Q: What is the target?

A: It is a STAS/SEC14 domain-containing protein from Gammaproteobacteria, or possibly one domain of it.

Q: The sequences are as follows.

Target: MQKRQTKAYQIQQIDQVLWVQVFGVSTLLGTEEYVRDFRTLVAPATAKPWAVVLDIRQWQPSPAQALELLKQNSVWAIANNLHHVELLLPTDELLTWQYLKATEVQKPAYLTRHIAEDEASARQFLQAAGYLKGAD

Starting binder, an 80-residue minibinder: NEEELAKRLKRLVRIFESLEEEVEENGFLDEEKLRRWRLIAQAFVDMFYESDDEEDKEEIIKMLEILIEKLKRAIEKAQQ

Predicted complex (target, then binder):
């Protein structure tokens, strides 16, 4: 209910933060399952502003149809009160470019994004911004 | 200029396929790494034909050229 882990991803909802780590959602079916789990786990938080930590440092390349689903999921998340993204990027510039370009969406003025150096710095920001209770 | 970009893309795809074939015949690259780069190349091609923006298409071509160079370097390293 608060956590889902597969060979391809791990998703955990804590306070107003959805923690996402993706290892390899490289098929359309696997991406559909990922999106379903993503939305199920964050649902309790969507009544108020929430943040996502998107850790794609180990992300595997995805086909275009799967990338389109990821783009549509970004649109859904924004429509459902996503206000902040902490993004952990792979070192491979081609994978980074593919992900960012394929999932590029128009962002409302209230949505902020930070490319985090590591998980600890992302957590520190989220605590200070009030998405995690430990910050209070 | 889209026609020229499409011709350039097709040439790059043929180059990639030739290198891919060489890798498979000789075992120059790890199977999982080759599979990942094949997926990247396919996604770049799909993104090219789905785009209506010439500048995006030029950027995609540059990314495919970088991927081809990475594959060439990997083959060269395997032959050392």
């Amino acid at each position: 209910m608060q956590k889902r882990q597969t060979k391809a991803y791990q998703i955990q909802q804590i306070d107003q933060v959805l923690w996402v780590q993706v290892f390899g959602v490289s098929t359309l079916l696997g991406t559909e399952e990922y999106v379903r789990d993503f939305r199920t786990l964050v649902a309790p938080a969507t009544a108020k502003p929430w943040a996502v930590v998107l850790d794609i440092r180990q992300w595997q390349p995805s086909p275009a149809q799967a990338l389109e689903l990821l783009k549509q999921n970004s649109v859904w998340a924004i429509a459902n009160n996503l206000h902040h993204v902490e993004l952990l990027l792979p070192t491979d510039e081609l994978l980074t470019w593919q992900y960012l370009k394929a999932t590029e969406v128009q962002k409302p003025a209230y949505l902020t994004r930070h490319i985090a150096e590591d998980e600890a710095s992302a957590r520190q920001f989220l605590q200070a911004a009030g998405y995690l209770k430990g910050a209070d | 200029n889209e026609e020229e970009l499409a011709k350039r893309l097709k040439r790059l795809v043929r180059i990639f396929e030739s290198l891919e074939e060489e890798v498979e015949e000789n075992g120059f690259l790890d199977e999982e790494k080759l599979r990942r780069w094949r997926l990247i190349a396919q996604a770049f091609v799909d993104m090219f034909y789905e785009s209506d923006d010439e500048e995006d298409k030029e950027e995609i071509i540059k990314m495919l050229e970088i991927l081809i160079e990475k594959l060439k370097r990997a083959i060269e390293k395997a032959q050392q």

Where is the site?

A: It includes the target's loop around Pro61 and helical residues such as Ala64, Leu94, Trp97, Gln98 and Lys101. The binder faces it with its second and third helices. All structures here are predictions, and every outcome comes from scoring their interfaces, not from measurement.

Q: What does the binder mutation A43E do? Ala43, in helix 2, grazes the target's Ser62 and Gln98.

A: It ranks worse than the start, and no reliable binding position emerges. A larger, charged side chain may fit poorly so near the target.

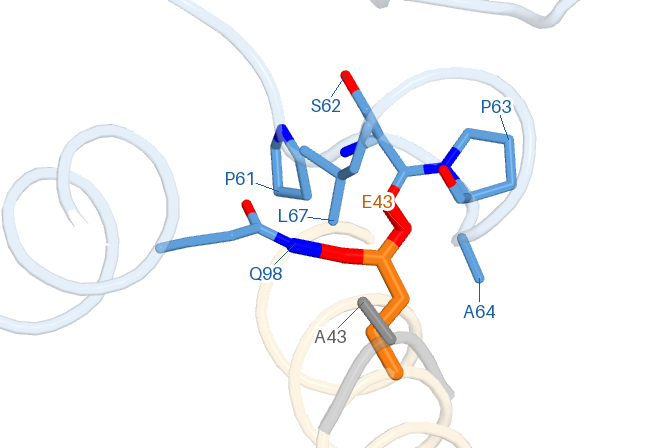
A43E near target Pro61, Ser62 and Gln98, with the old side chain gray, the new one orange and target residues blue. Dashes in these pictures mark polar contacts in a single prediction; only those that persist from model to model count as bonds in the text.

Q: And L39V, D56S and I60K? Leu39 rests on target Pro61, Asp56 forms a salt bridge with target Lys101, and Ile60 lies against target Trp97.

A: The calculation disfavors them, so the start stays. The complex becomes uncertain. Losing an ion pair or nonpolar packing could each be responsible.

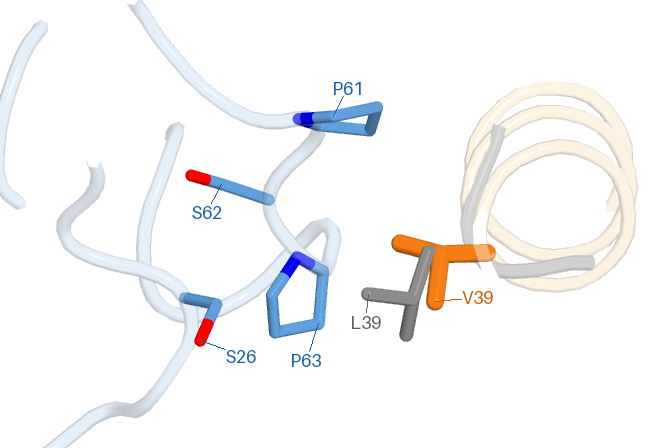
L39V beside target Pro61, Ser62 and Pro63.

Q: What about F44H with I60L? Both original residues touch target Trp97, and Phe44 also meets target Leu94.

A: The pair is inferior by the score, with no dependable placement. Polar histidine may suit this greasy patch poorly, though the leucine could contribute.

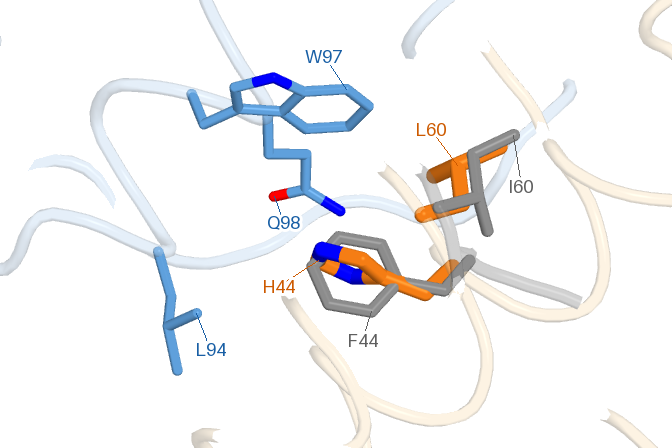
F44H and I60L by target Leu94 and Trp97.

Q: Glu25, in helix 1, has no lasting target contact. How does E25K fare?

A: It is predicted to be harmless, with no gain, and is not kept. Lysine also stays clear of the target, probably why the charge reversal matters little.

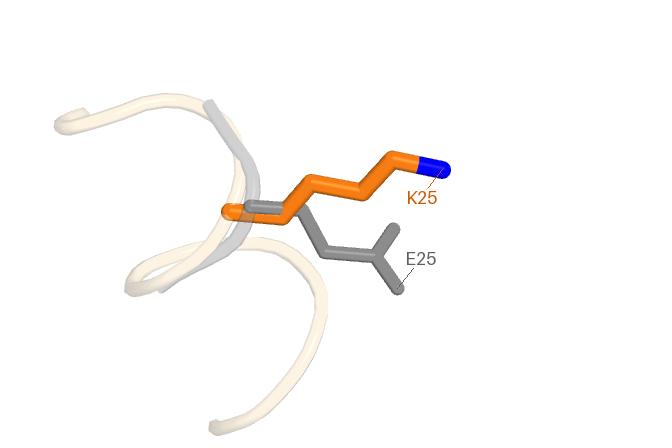
E25K, with the old binder overlaid on the new pose and no target residue close enough to draw.

Q: What of Q42E with F44M? Gln42 makes no regular contact, while Phe44 sits on target Leu94 and Trp97.

A: The modelled interaction gets stronger, making this the best design so far. Glu42 stays off the target, and Met44 keeps only the Trp97 contact. A flexible nonpolar chain may settle more easily than a ring, but neither mutation is isolated.

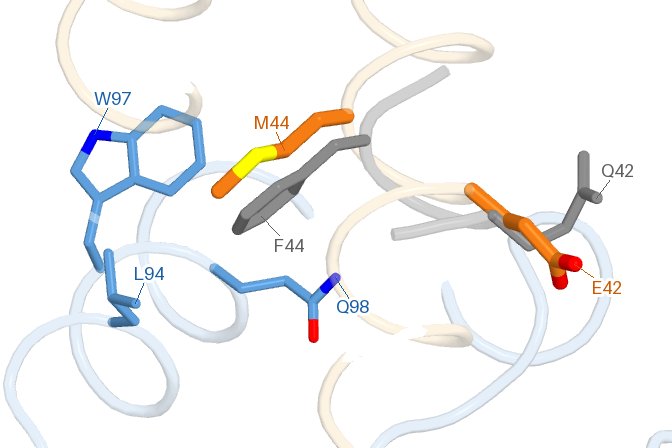
F44M and Q42E, with target Leu94, Trp97 and Gln98.

Q: On that design, what do R35E and M47L do? Arg35 brushes target Gln60, and Met47 lies on target Ala102.

A: They rank worse and are dropped. Glu35 loses its contact, Leu47 meets target Trp97 and Lys101, and binder Arg36 gains a hydrogen bond to target Gln60. These contacts don't clearly explain the decline.

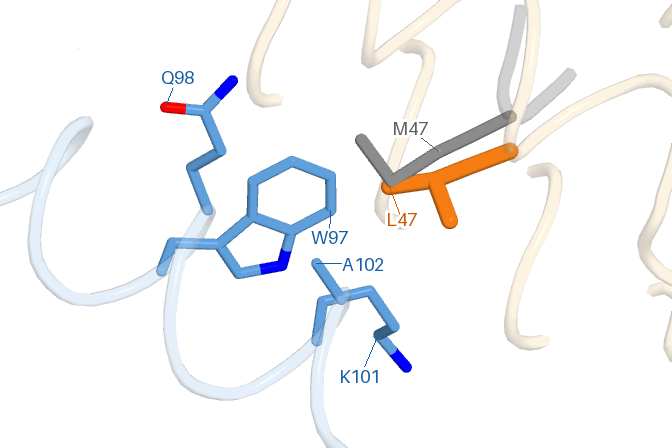
M47L among target Trp97, Lys101 and Ala102.

Q: And D56E with M63I? In helix 3, Asp56 pairs with target Lys101 and Met63 leans on target Trp97.

A: This variant is far inferior by the score, and its docking is unresolved. Charge and nonpolar character are preserved, so glutamate's length or isoleucine's branching may be the trouble.

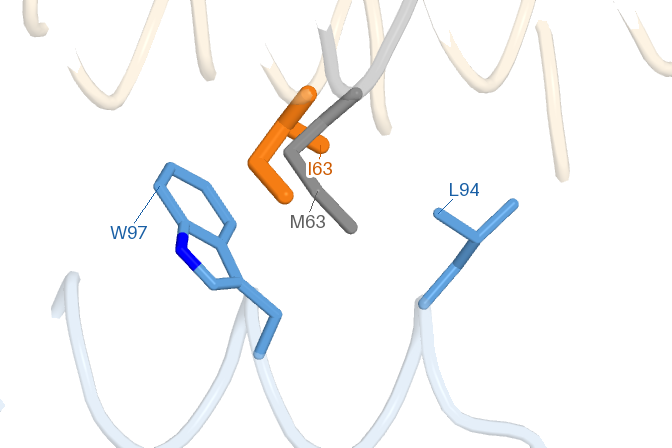
M63I next to target Leu94 and Trp97.

Q: What about E20I, I40Q and M44I? Glu20 is off the interface, and Met44 touches target Trp97. Ile40 contacts target Pro61, Leu95 and Gln98, with a backbone hydrogen bond to the last.

A: The calculation favors the trio, which becomes the best design so far. Gln40 keeps Pro61 and hydrogen-bonds to Gln98, Ile44 only skims Leu94 and Trp97, and Ile20 makes no contact. Binder Arg36 gains a hydrogen bond to target Gln60 and binder Lys70 a salt bridge to target Asp92, while binder Ile66 leaves Leu94. The polar links may help, but the credit is shared.

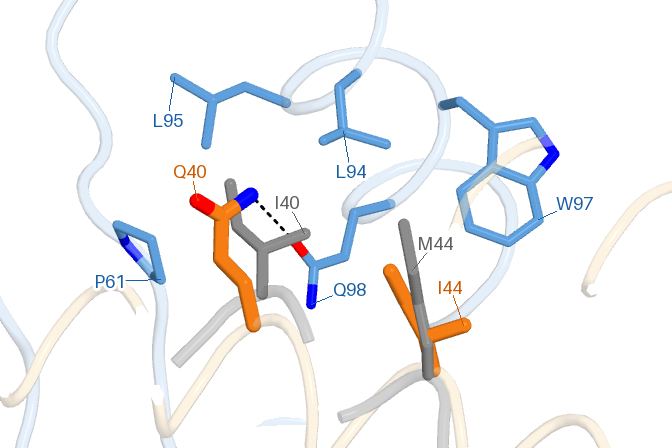
I40Q and M44I facing target Pro61, Trp97 and Gln98.

Q: How do Q40V and M47F compare? Gln40 touches target Pro61 and Gln98, and Met47 spans target Trp97, Gln98, Lys101 and Ala102.

A: They rank about level and are not adopted. Phe47 has the same partners. Val40 adds target Leu94 and bonds to Gln98 through backbone, and binder Ile60 reaches Lys101. A glutamine at 40 thus seems dispensable.

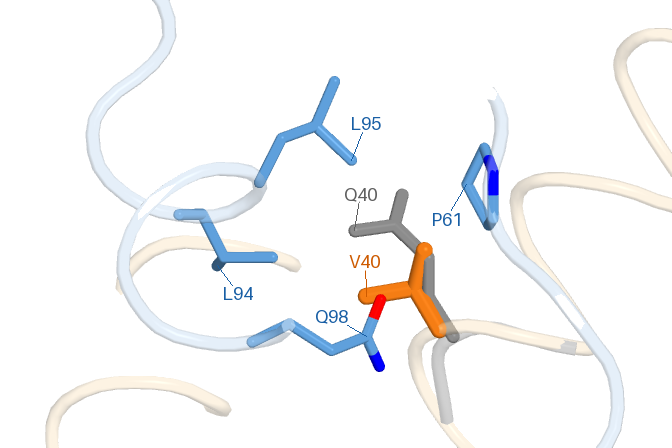
Q40V with target Pro61, Leu94 and Gln98.

Q: And L39R, A43I and M47W? Leu39 covers target Pro61 and Pro63, Ala43 grazes target Leu67 and Gln98, and Met47 spans the same stretch, Trp97 to Ala102.

A: The modelled interaction gets much weaker. Yet Arg39 adds a hydrogen bond to Pro61's backbone, Ile43 meets target Pro61 and Ser62, and Trp47 adds target Leu67. Three larger side chains may crowd the interface despite the extra contacts.

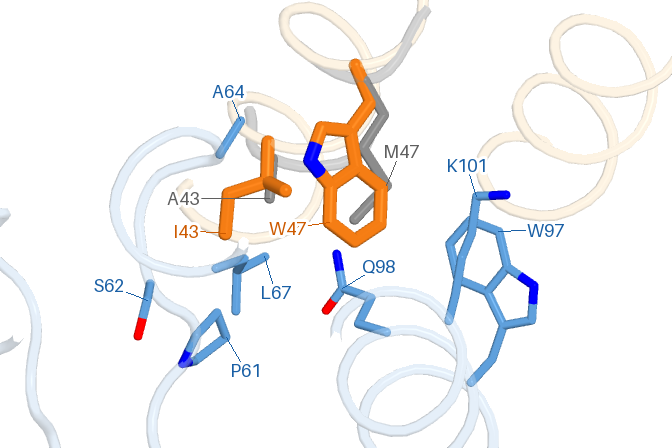
M47W and A43I near target Pro61, Leu67 and Trp97, with the old binder overlaid on the new pose.

Q: What happens with A43Q and E59D? Ala43 again lightly touches the target, while Glu59 lies against target Trp97 and hydrogen-bonds to it.

A: They are predicted to be harmful. Gln43 meets target Leu67 and hydrogen-bonds to target Gln98 and the backbone of Ser62, but Asp59 loses contact. Aspartate is probably too short, and position 43 may again resist enlargement.

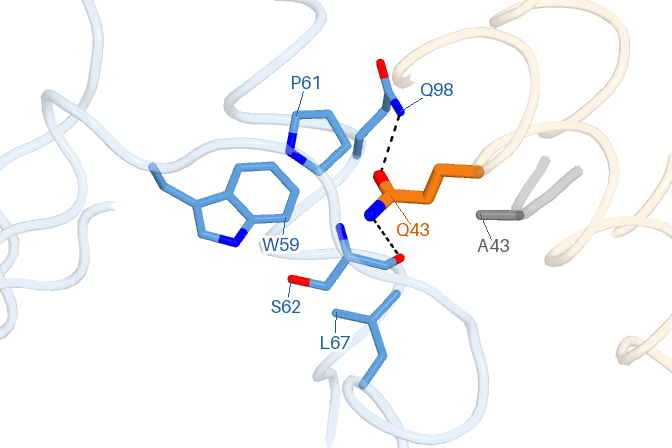
A43Q among target Ser62, Leu67 and Gln98.

Q: Glu50, in helix 2, has no consistent partner. What does E50K do?

A: It is superior by the score and carried forward. Lys50 just reaches target Glu68, and binder Arg35 gains a hydrogen bond to the backbone of target Ser26. Turning repulsion from Glu68 into attraction is a plausible reason.

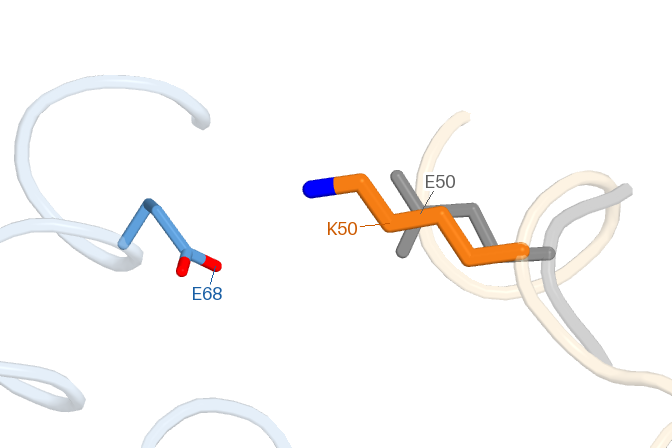
E50K near target Glu68.

Q: What about M63K with K77E? Met63 rests on target Leu94 and Trp97, and Lys77 is off the interface.

A: The pair ranks better and joins the best design so far. Lys63 keeps both contacts, presumably through its carbon chain, and Glu77 makes none. Binder Arg36 picks up target Val25, while Arg35 loses its new bond and Glu59 its packing on Trp97. The contacts leave the gain unexplained.

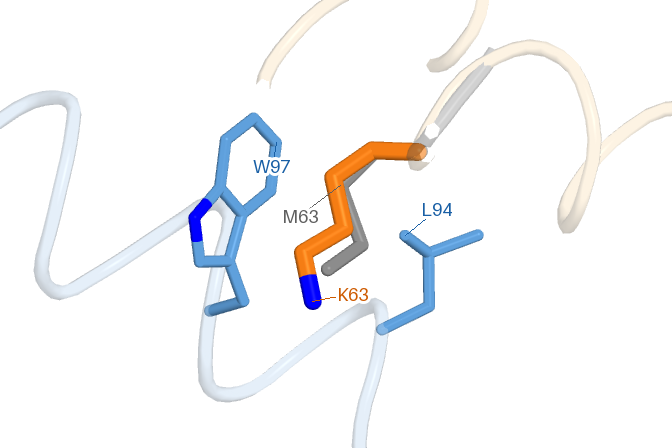
M63K against target Leu94 and Trp97.

Q: And G27N with M47L? Gly27 sits in a loop clear of the target, and Met47 still spans target Trp97 to Ala102.

A: The score is essentially unchanged, so neither is kept. Asn27 touches nothing on the target, and Leu47 loses only Gln98. Leucine appears tolerable here, so the earlier decline may reflect R35E or the different background.

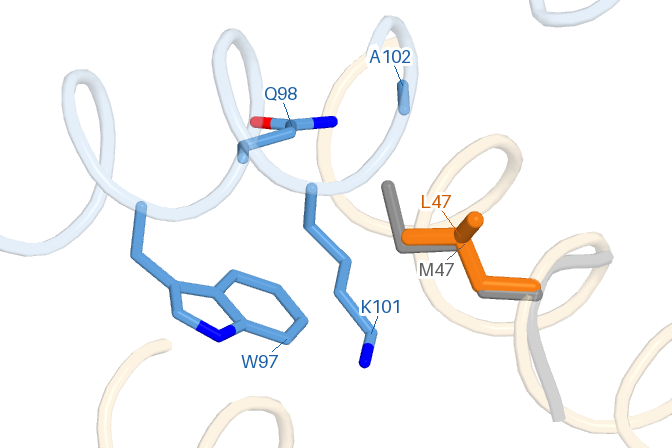
M47L beside target Trp97, Gln98, Lys101 and Ala102.

Q: Ile44 only just touches target Trp97. What does I44H do?

A: The calculation strongly disfavors it and cannot place the binder reliably. Since phenylalanine, methionine and isoleucine are all accommodated, histidine's polarity is the likely problem, echoing the F44H variant.

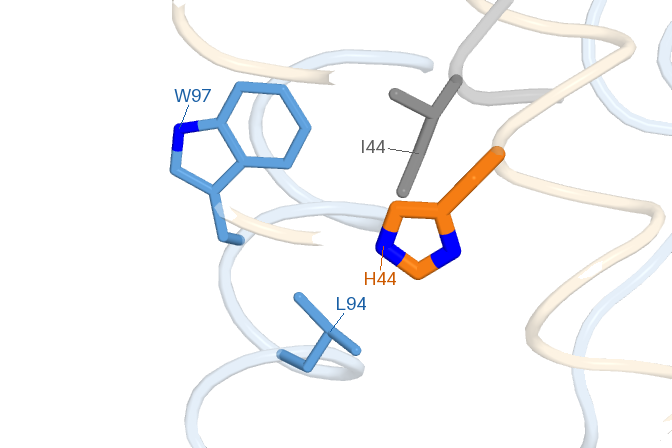
I44H by target Leu94 and Trp97.

Q: What of M47R, L67I and K70R? Met47's partners include target Lys101, binder Leu67 lies on target Leu94, and Lys70 pairs with target Asp92.

A: They rank far worse, leaving the complex ill-defined. Arg47 would bring positive charge beside Lys101, a possible cause, though the other mutations may share the blame.

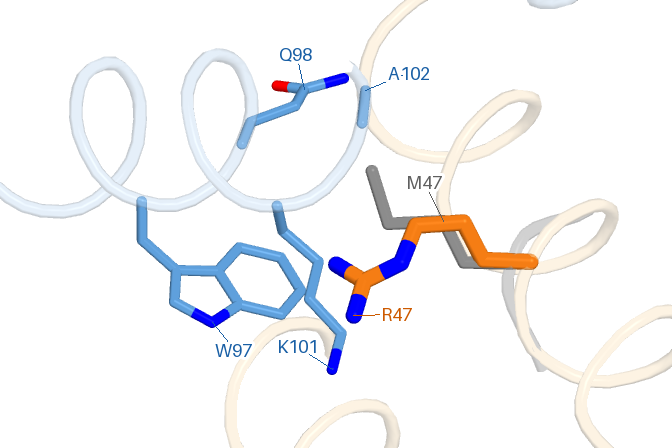
M47R near target Trp97 and Lys101, with the variant overlaid on the earlier design's pose.

Q: And E32W with K50I? Glu32 brushes target Val25, and Lys50 brushes target Glu68.

A: They are predicted to be very harmful. Neither new residue holds a contact, and binder Arg36 stops packing against target Val25 and Gln60. Losing the charge near Glu68 may matter, as may tryptophan disturbing Arg36.

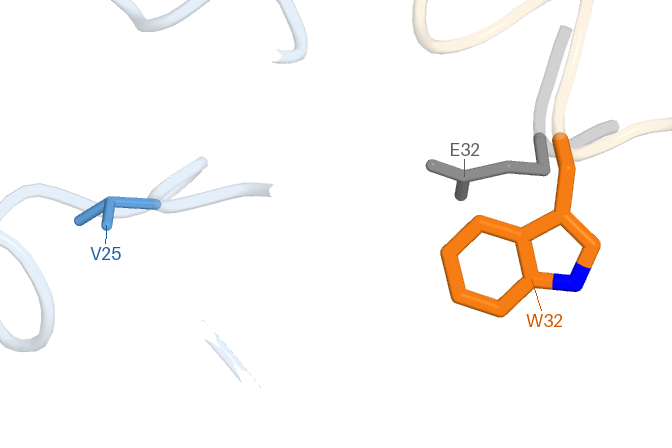
E32W near target Val25.

Q: Which design is best overall?

A: The one carrying E20I, I40Q, Q42E, F44I, E50K, M63K and K77E. It ranks far better than the start, with a confidently predicted interface.

Its sequence: NEEELAKRLKRLVRIFESLIEEVEENGFLDEEKLRRWRLQAEAIVDMFYKSDDEEDKEEIIKKLEILIEKLKRAIEEAQQ

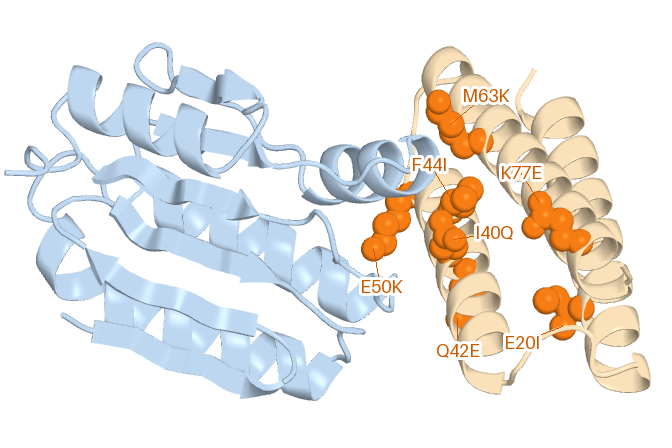
The final complex, with the target pale blue, the binder pale orange and side chains that differ from the start as orange spheres.

Q: What does this target want from a binder?

A: The predictions favor covering the target's Pro61 loop with binder Arg36, Leu39 and Gln40, though valine may serve at 40. Around target Leu94 and Trp97, they favor nonpolar side chains at binder positions 44, 47, 60 and 67, with methionine or lysine at 63.

The favored design also complements the target's charges: binder Asp56 and Glu59 face Lys101, binder Lys70 faces Asp92, and binder Lys50 sits near Glu68.

The clearest things to avoid are histidine at 44 and glutamate at 43, where alanine ranks best. Tryptophan or arginine at 47, isoleucine at 63 and shorter side chains at 56 or 59 also look unfavorable, though each appears only alongside other mutations.